Mutating a nanobody against an Anaerococcus methyltransferase

The target is a class I SAM-dependent methyltransferase from Anaerococcus, possibly one domain of it.

Target sequence: MLTNKGFDFWSKEYDKSVEISNNDGSYPFAGYNNILNEIYNDILSKSYSNILDLGFGTGTLTSRLYECGYKVYGQDFSKKMLEVSKEKMPHAKLYLGDFSNGLVDPLLEHKYDAIIATYSLHHLTNKKKIKFLKDLQKLLNNKGCIYIGDIIFSSRKEHDKCMIDAKNEWDKDEIYFVVDEFKDYFPKMKFKKISDCSGIITLNKYI

Starting nanobody, numbered sequentially along the chain: QVQLQESGGGLVQPGGSLRLSCAASGTISSLKVAGWYRQAPGKERELVASIIRGDNTYYAESVEGRFTISRDNVKNTLYLQMNSLKPEDTAMYYCRDYLTDSWGQGTQVTVSS

All structures and outcomes described here are model predictions, not experimental results.

The first trial makes Asn56Ser in CDR2 of the starting nanobody, which serves as the parent until a variant outranks it. Asn56 only grazes Ser47 and Tyr48 of the target. The Asn56Ser variant is predicted to bind worse and is dropped. It has no reliable modelled pose, so the contacts cannot explain the loss.

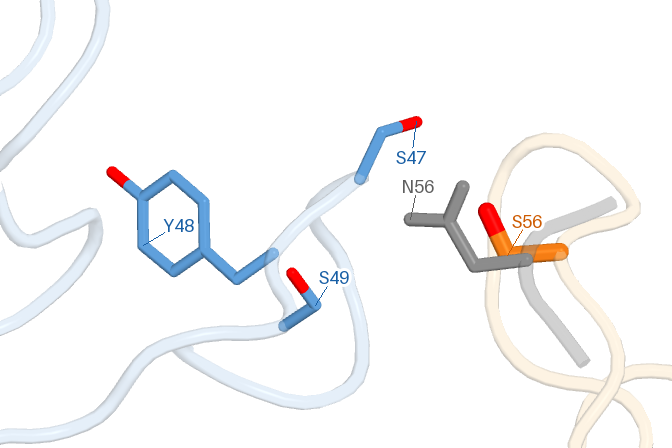
Asn56Ser beside target Ser47, Tyr48 and Ser49, with the old side chain in gray, the new one in orange and target residues in blue. The close-ups each come from a single predicted structure, whose polar contacts are dashed; the discussion ignores those that don't recur across predictions.

Arg96Tyr changes a CDR3 residue that lightly touches target Glu67. When it is introduced, the predicted complex is far weaker. The variant cannot be placed with confidence, but the arginine may supply a useful positive charge near the glutamate, which tyrosine cannot.

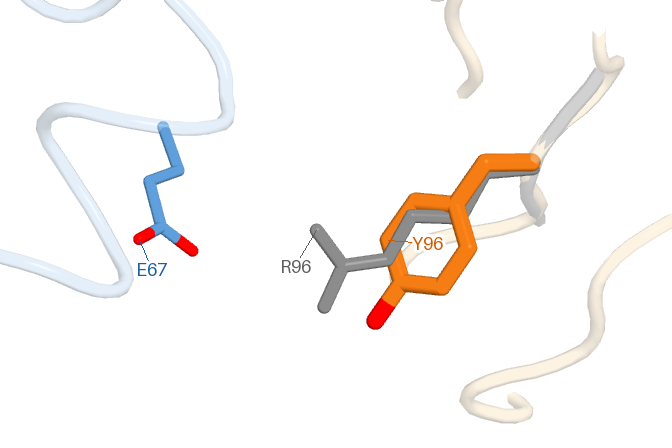
Arg96Tyr near target Glu67, with the variant laid onto the parent's pose.

Asn56Phe/Tyr58Lys alters two CDR2 positions: Asn56, at the edge of target Ser47 and Tyr48, and Tyr58, which rests on target Gly69. The pair leaves the binder's predicted hold looser than the parent's. No dependable pose emerges, and either mutation could be responsible.

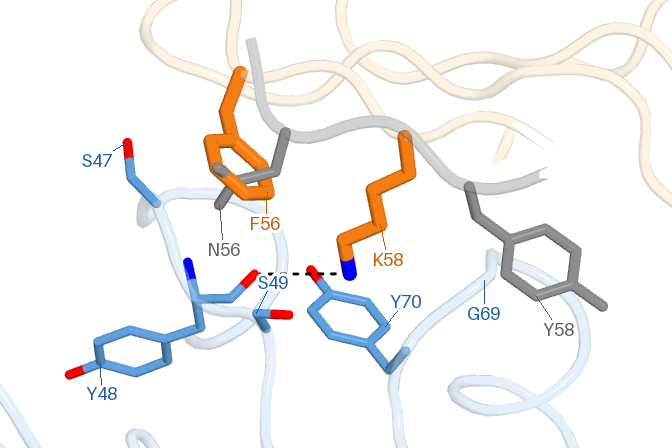
Asn56Phe/Tyr58Lys with target Ser47, Tyr48, Ser49, Gly69 and Tyr70.

Tyr58Val/Tyr98Trp replaces the tyrosine on target Gly69 and a CDR3 tyrosine that lies against target Leu44 and Cys68. This variant is predicted to bind far worse and is discarded. Its pose is uncertain. Valine may cover too little surface, or tryptophan may be too bulky, but the trial cannot separate the two.

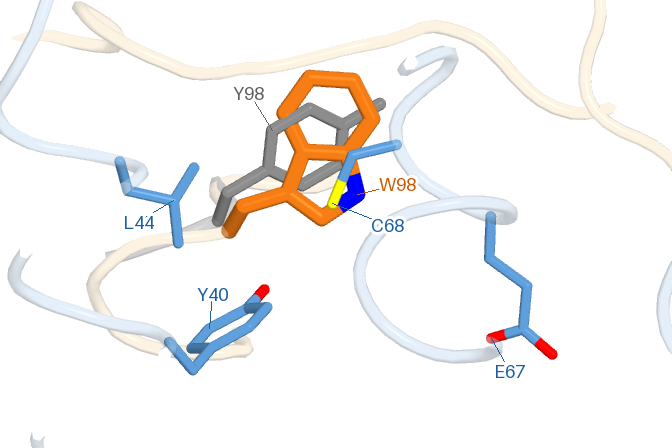
The Tyr98Trp mutation among target Tyr40, Leu44, Glu67 and Cys68, laid onto the parent's pose.

Gly54Phe/Tyr58Asn adds a ring where Gly54 of CDR2 skims target Ser47, and removes the ring lying on target Gly69. With both introduced, the predicted complex is weaker, again without a trustworthy pose. Glycine allows backbone shapes that other residues resist, so the cost could lie in the loop's shape as well as in lost packing.

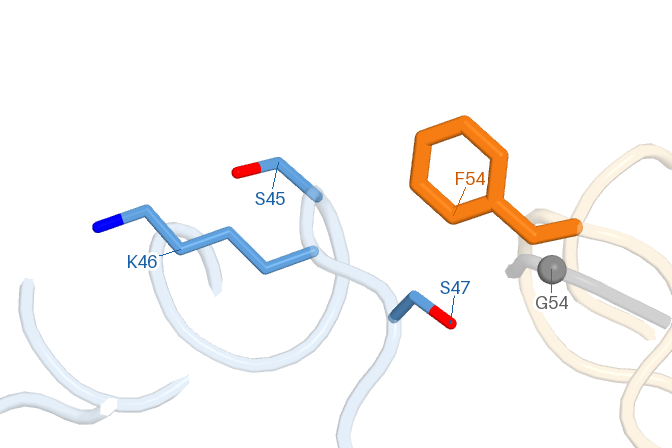
The Gly54Phe mutation beside target Ser45, Lys46 and Ser47.

Arg53Glu reverses the charge of a CDR2 residue lying along target Ser45, Lys46 and Ser47. It tightens the predicted hold, and the variant becomes the parent. Glu53 keeps the contacts with Ser45 and Lys46. No salt bridge is modelled, but a negative side chain plausibly suits the neighborhood of a lysine better than a positive one does.

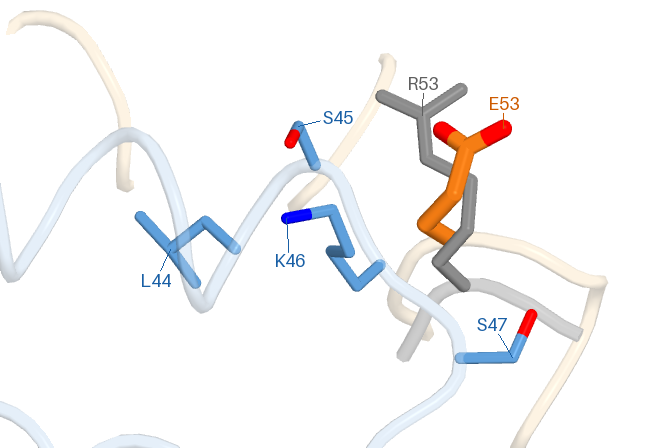
Arg53Glu with target Leu44, Ser45, Lys46 and Ser47.

Ser50Thr adds a methyl group to a CDR2 serine that hydrogen-bonds to the backbone of target Cys68. The variant is predicted to bind worse and is set aside. Thr50 keeps the bond and also presses against Cys68, so no lost contact accounts for the result. A branched side chain may be too much for this spot.

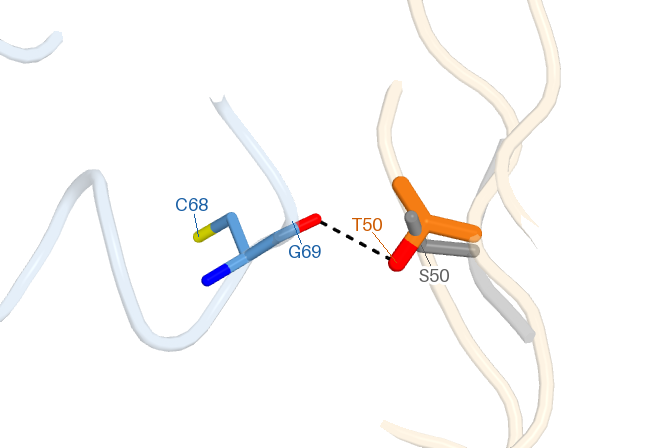
Ser50Thr next to target Cys68 and Gly69.

Ile52Thr puts a smaller, polar residue where the CDR2 isoleucine leans on target Tyr70. When it is introduced, the predicted complex is far tighter, and the mutation is carried forward. The nanobody shifts, with Thr52 meeting both Gly69 and Tyr70 of the target. Binder Val33 sits against target Leu44 and Cys68, and binder Leu47 reaches target Glu67.

The shift costs the hydrogen bonds from binder Tyr37 and Ser50 to the backbone of target Glu67 and Cys68, respectively, and the contact of binder Glu53 with target Ser45. The smaller side chain probably lets the whole surface settle into a better fit that outweighs these losses.

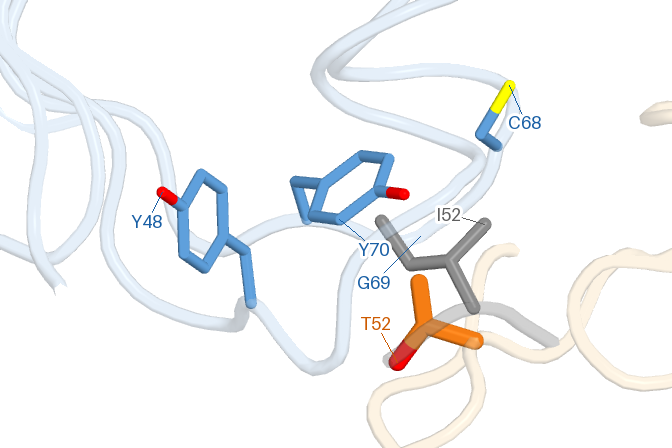
Ile52Thr with target Tyr48, Cys68, Gly69 and Tyr70, the old binder laid onto the new pose.

Ser50Val/Gly54Ile makes two CDR2 positions hydrophobic. In the new parent, Ser50 hydrogen-bonds to the backbone of target Glu67 and touches Cys68, while Gly54 brushes target Ser49. The pair leaves the predicted hold far looser, with no convincing pose. Valine lacks serine's hydroxyl and is branched like the threonine tried earlier, though Gly54Ile may share the blame.

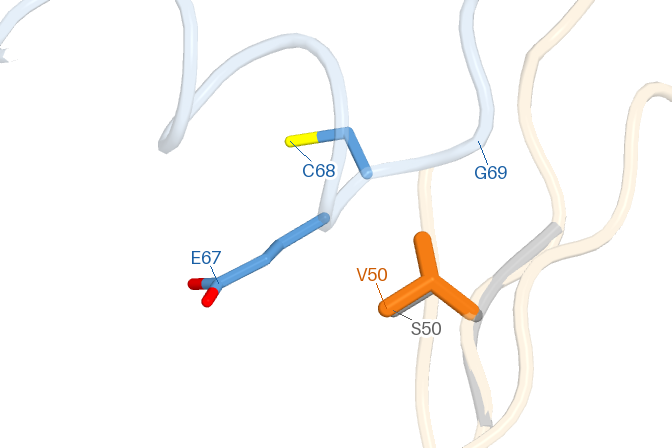
The Ser50Val mutation with target Glu67, Cys68 and Gly69, laid onto the parent's pose.

Glu53Arg restores the original residue where glutamate now lies against target Ser47 and hydrogen-bonds to it. The variant is predicted to bind worse, so glutamate stays. Arg53 bonds to the backbone of target Leu44 and Ser45 and stretches along Ser45, Lys46 and Ser47. Elsewhere, binder Ser50 regains its bond to target Cys68, while binder Asn56 and Leu99 lose touch with target Lys71 and Ser45, respectively. Extra hydrogen bonds evidently need not help, and positive charge beside Lys46 remains a likely drawback.

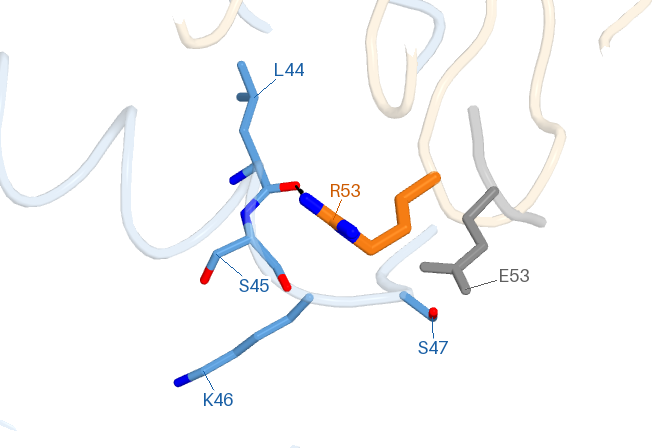
Glu53Arg with target Leu44, Ser45, Lys46 and Ser47.

Leu99Gln changes a CDR3 leucine that covers target Leu44 and Ser45. With it introduced, the predicted complex is about as tight as before, and the parent is retained. Gln99 still meets Leu44 and hydrogen-bonds to its backbone, perhaps offsetting the lost contact with Ser45.

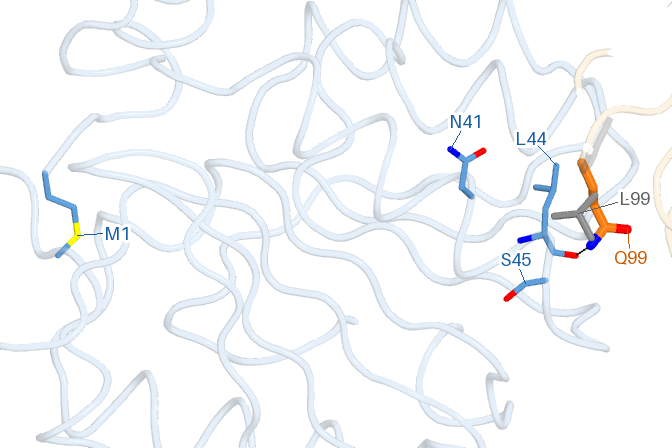
Leu99Gln among target Met1, Asn41, Leu44 and Ser45.

Gly54Glu/Tyr98Ala adds an acid at the glycine near target Ser49 and removes the ring resting on target Cys68. Together they loosen the predicted hold. Glu54 gains contact with target Ser47 and Ser49, but Ala98 only grazes target Trp10, Tyr40 and Leu44. Losing the ring is a plausible cause, though neither mutation is tested alone.

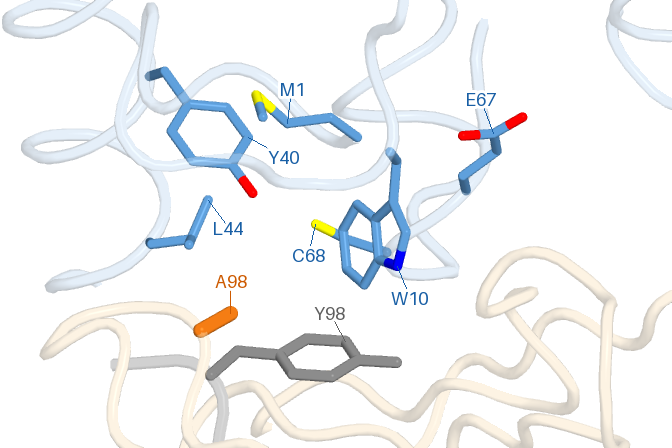
The Tyr98Ala mutation with target Met1, Trp10, Tyr40, Leu44, Glu67 and Cys68.

Thr57Val swaps a hydroxyl for a methyl on a CDR2 residue in faint contact with target Gly69. The variant shows no clear predicted gain or loss and is not kept. Val57 is just as peripheral, which suggests that the hydroxyl does little for the interface.

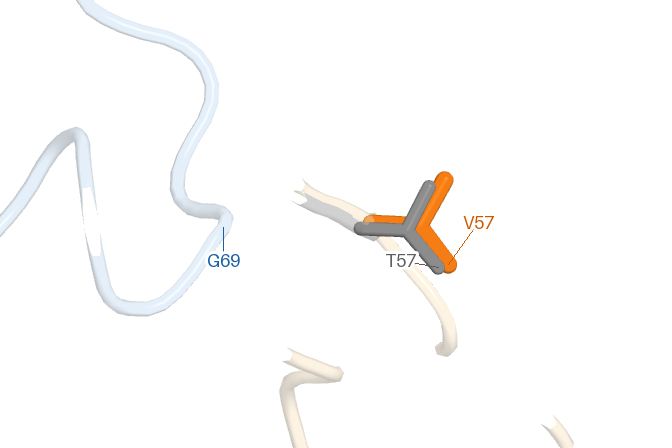
Thr57Val near target Gly69.

Val33Ile lengthens the CDR1 side chain nestled against target Leu44 and Cys68. When it is introduced, the predicted complex is far weaker, and no pose is well supported. Since the mutation adds just one carbon, valine probably already fills the available space.

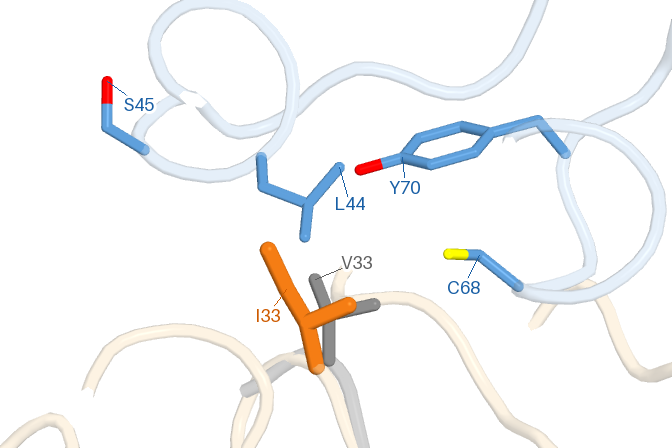
Val33Ile with target Leu44, Ser45, Cys68 and Tyr70, laid onto the parent's pose.

Tyr98Leu/Leu99Ile changes neighbors in CDR3, the first resting on target Cys68 and the second on target Leu44 and Ser45. The pair leaves the predicted hold looser. Leu98 hardly reaches Leu44 and Cys68, and Ile99 keeps only Leu44. New hydrogen bonds from binder Ser50 to the target's Cys68 backbone and from binder Glu64 to target His91 apparently fail to make up for the thinner packing.

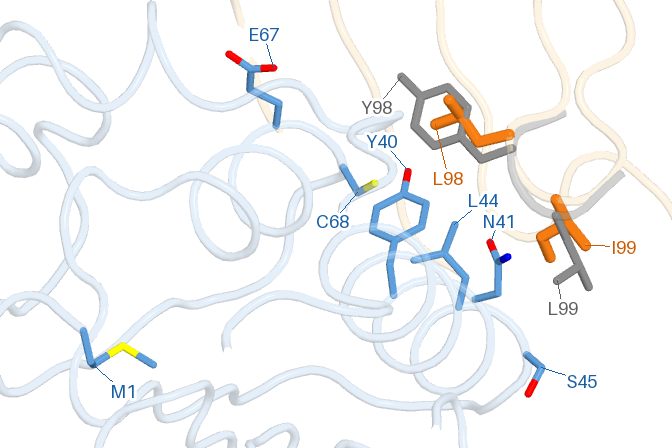
Tyr98Leu/Leu99Ile with target Tyr40, Asn41, Leu44, Ser45, Glu67 and Cys68.

Thr52Ile/Glu53Pro replaces the threonine on target Gly69 and Tyr70 and the glutamate bonded to target Ser47. This variant is predicted to bind far worse and is dropped. It has no reliable pose. The result agrees with the earlier preference for threonine, but proline also removes a charge and constrains the loop, so both may contribute.

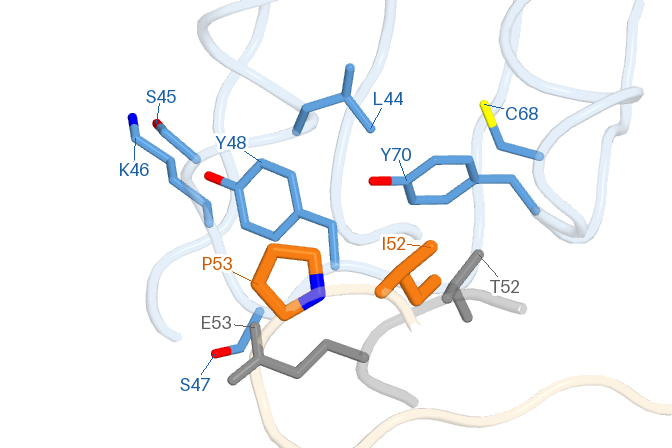
Thr52Ile/Glu53Pro with target Leu44, Ser45, Lys46, Ser47, Tyr48, Cys68 and Tyr70.

Ile51Lys/Tyr58Arg brings two positive charges into CDR2. Ile51 has only marginal contact with target Cys68, and Tyr58 now lies on target Tyr66 and Glu67. When the pair is introduced, the predicted complex is tighter, and this variant becomes the parent. Lys51 stays marginal, whereas Arg58 rests on Tyr66 and hydrogen-bonds to the backbone of target Tyr66 and Tyr70. Binder Tyr37 gains packing and a hydrogen bond with target Glu67, and binder Ser50 bonds to the target's Cys68 backbone. Binder Asn56 and Leu99 give up target Lys71 and Ser45, respectively.

Arginine's long reach and multiple donors suit exposed backbone carbonyls, which may explain the gain, but neither mutation is isolated. The earlier lysine, valine and asparagine at position 58 came with other partners and before the pose shifted, so they are not direct comparisons.

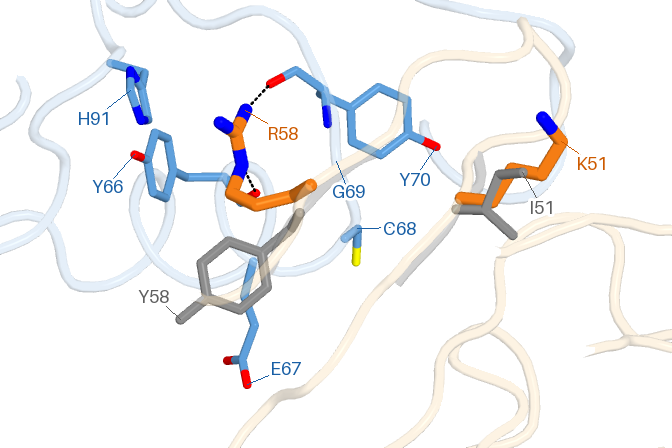
Ile51Lys/Tyr58Arg with target Tyr66, Glu67, Cys68, Gly69, Tyr70 and His91.

Tyr98Arg puts a flexible, charged side chain in place of the ring on target Cys68. It leaves the predicted hold far looser and is rejected. Arg98 still touches Cys68, but the nanobody moves, separating binder Tyr37 from target Glu67 and binder Leu99 from target Asn41. The tyrosine probably steadies the pose in a way that arginine cannot.

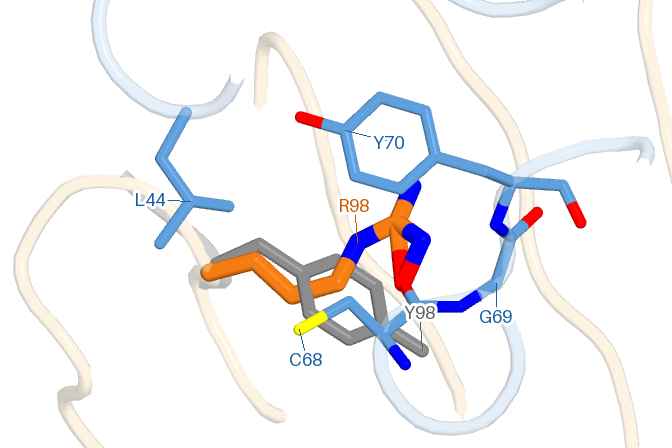
Tyr98Arg with target Leu44, Cys68, Gly69 and Tyr70, the old binder laid onto the new pose.

The best design overall carries Ile51Lys/Ile52Thr/Arg53Glu/Tyr58Arg, all in CDR2. It is predicted to bind far better than the starting nanobody, and its interface is modelled with confidence.

Final sequence: QVQLQESGGGLVQPGGSLRLSCAASGTISSLKVAGWYRQAPGKERELVASKTEGDNTRYAESVEGRFTISRDNVKNTLYLQMNSLKPEDTAMYYCRDYLTDSWGQGTQVTVSS

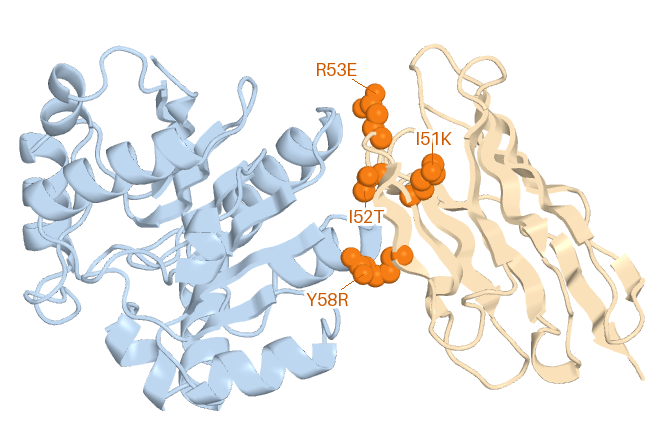
The final complex, with the target in pale blue, the binder in pale orange and the side chains that differ from the start as orange spheres.

The predictions favor a binder that fits closely over the target's helical residues Leu44, Glu67 and Cys68 and hydrogen-bonds to the backbone from Tyr66 to Tyr70. On the nanobody, that means a compact valine at 33 against Leu44 and Cys68, tyrosine at 98 on Cys68, and an unbranched serine at 50 to bond with the backbone of Glu67 and Cys68. Threonine is strongly preferred to isoleucine at 52, over target Gly69 and Tyr70. Arginine at 58, tested only alongside Lys51, supplies further backbone bonds.

Around this core, framework Tyr37 and Leu47 meet target Glu67, binder Asn56 bonds to target Ser49, and binder Leu99 covers target Asn41 and Leu44. Glutamate is favored over arginine at 53, although it is not among the final pose's main contacts. Position 57 tolerates valine and position 99 glutamine, without predicted benefit. The predictions argue against extra bulk at 33 or 50, serine at 56, tyrosine in place of Arg96, and arginine at 98, where every other replacement tried is also part of a poorer design.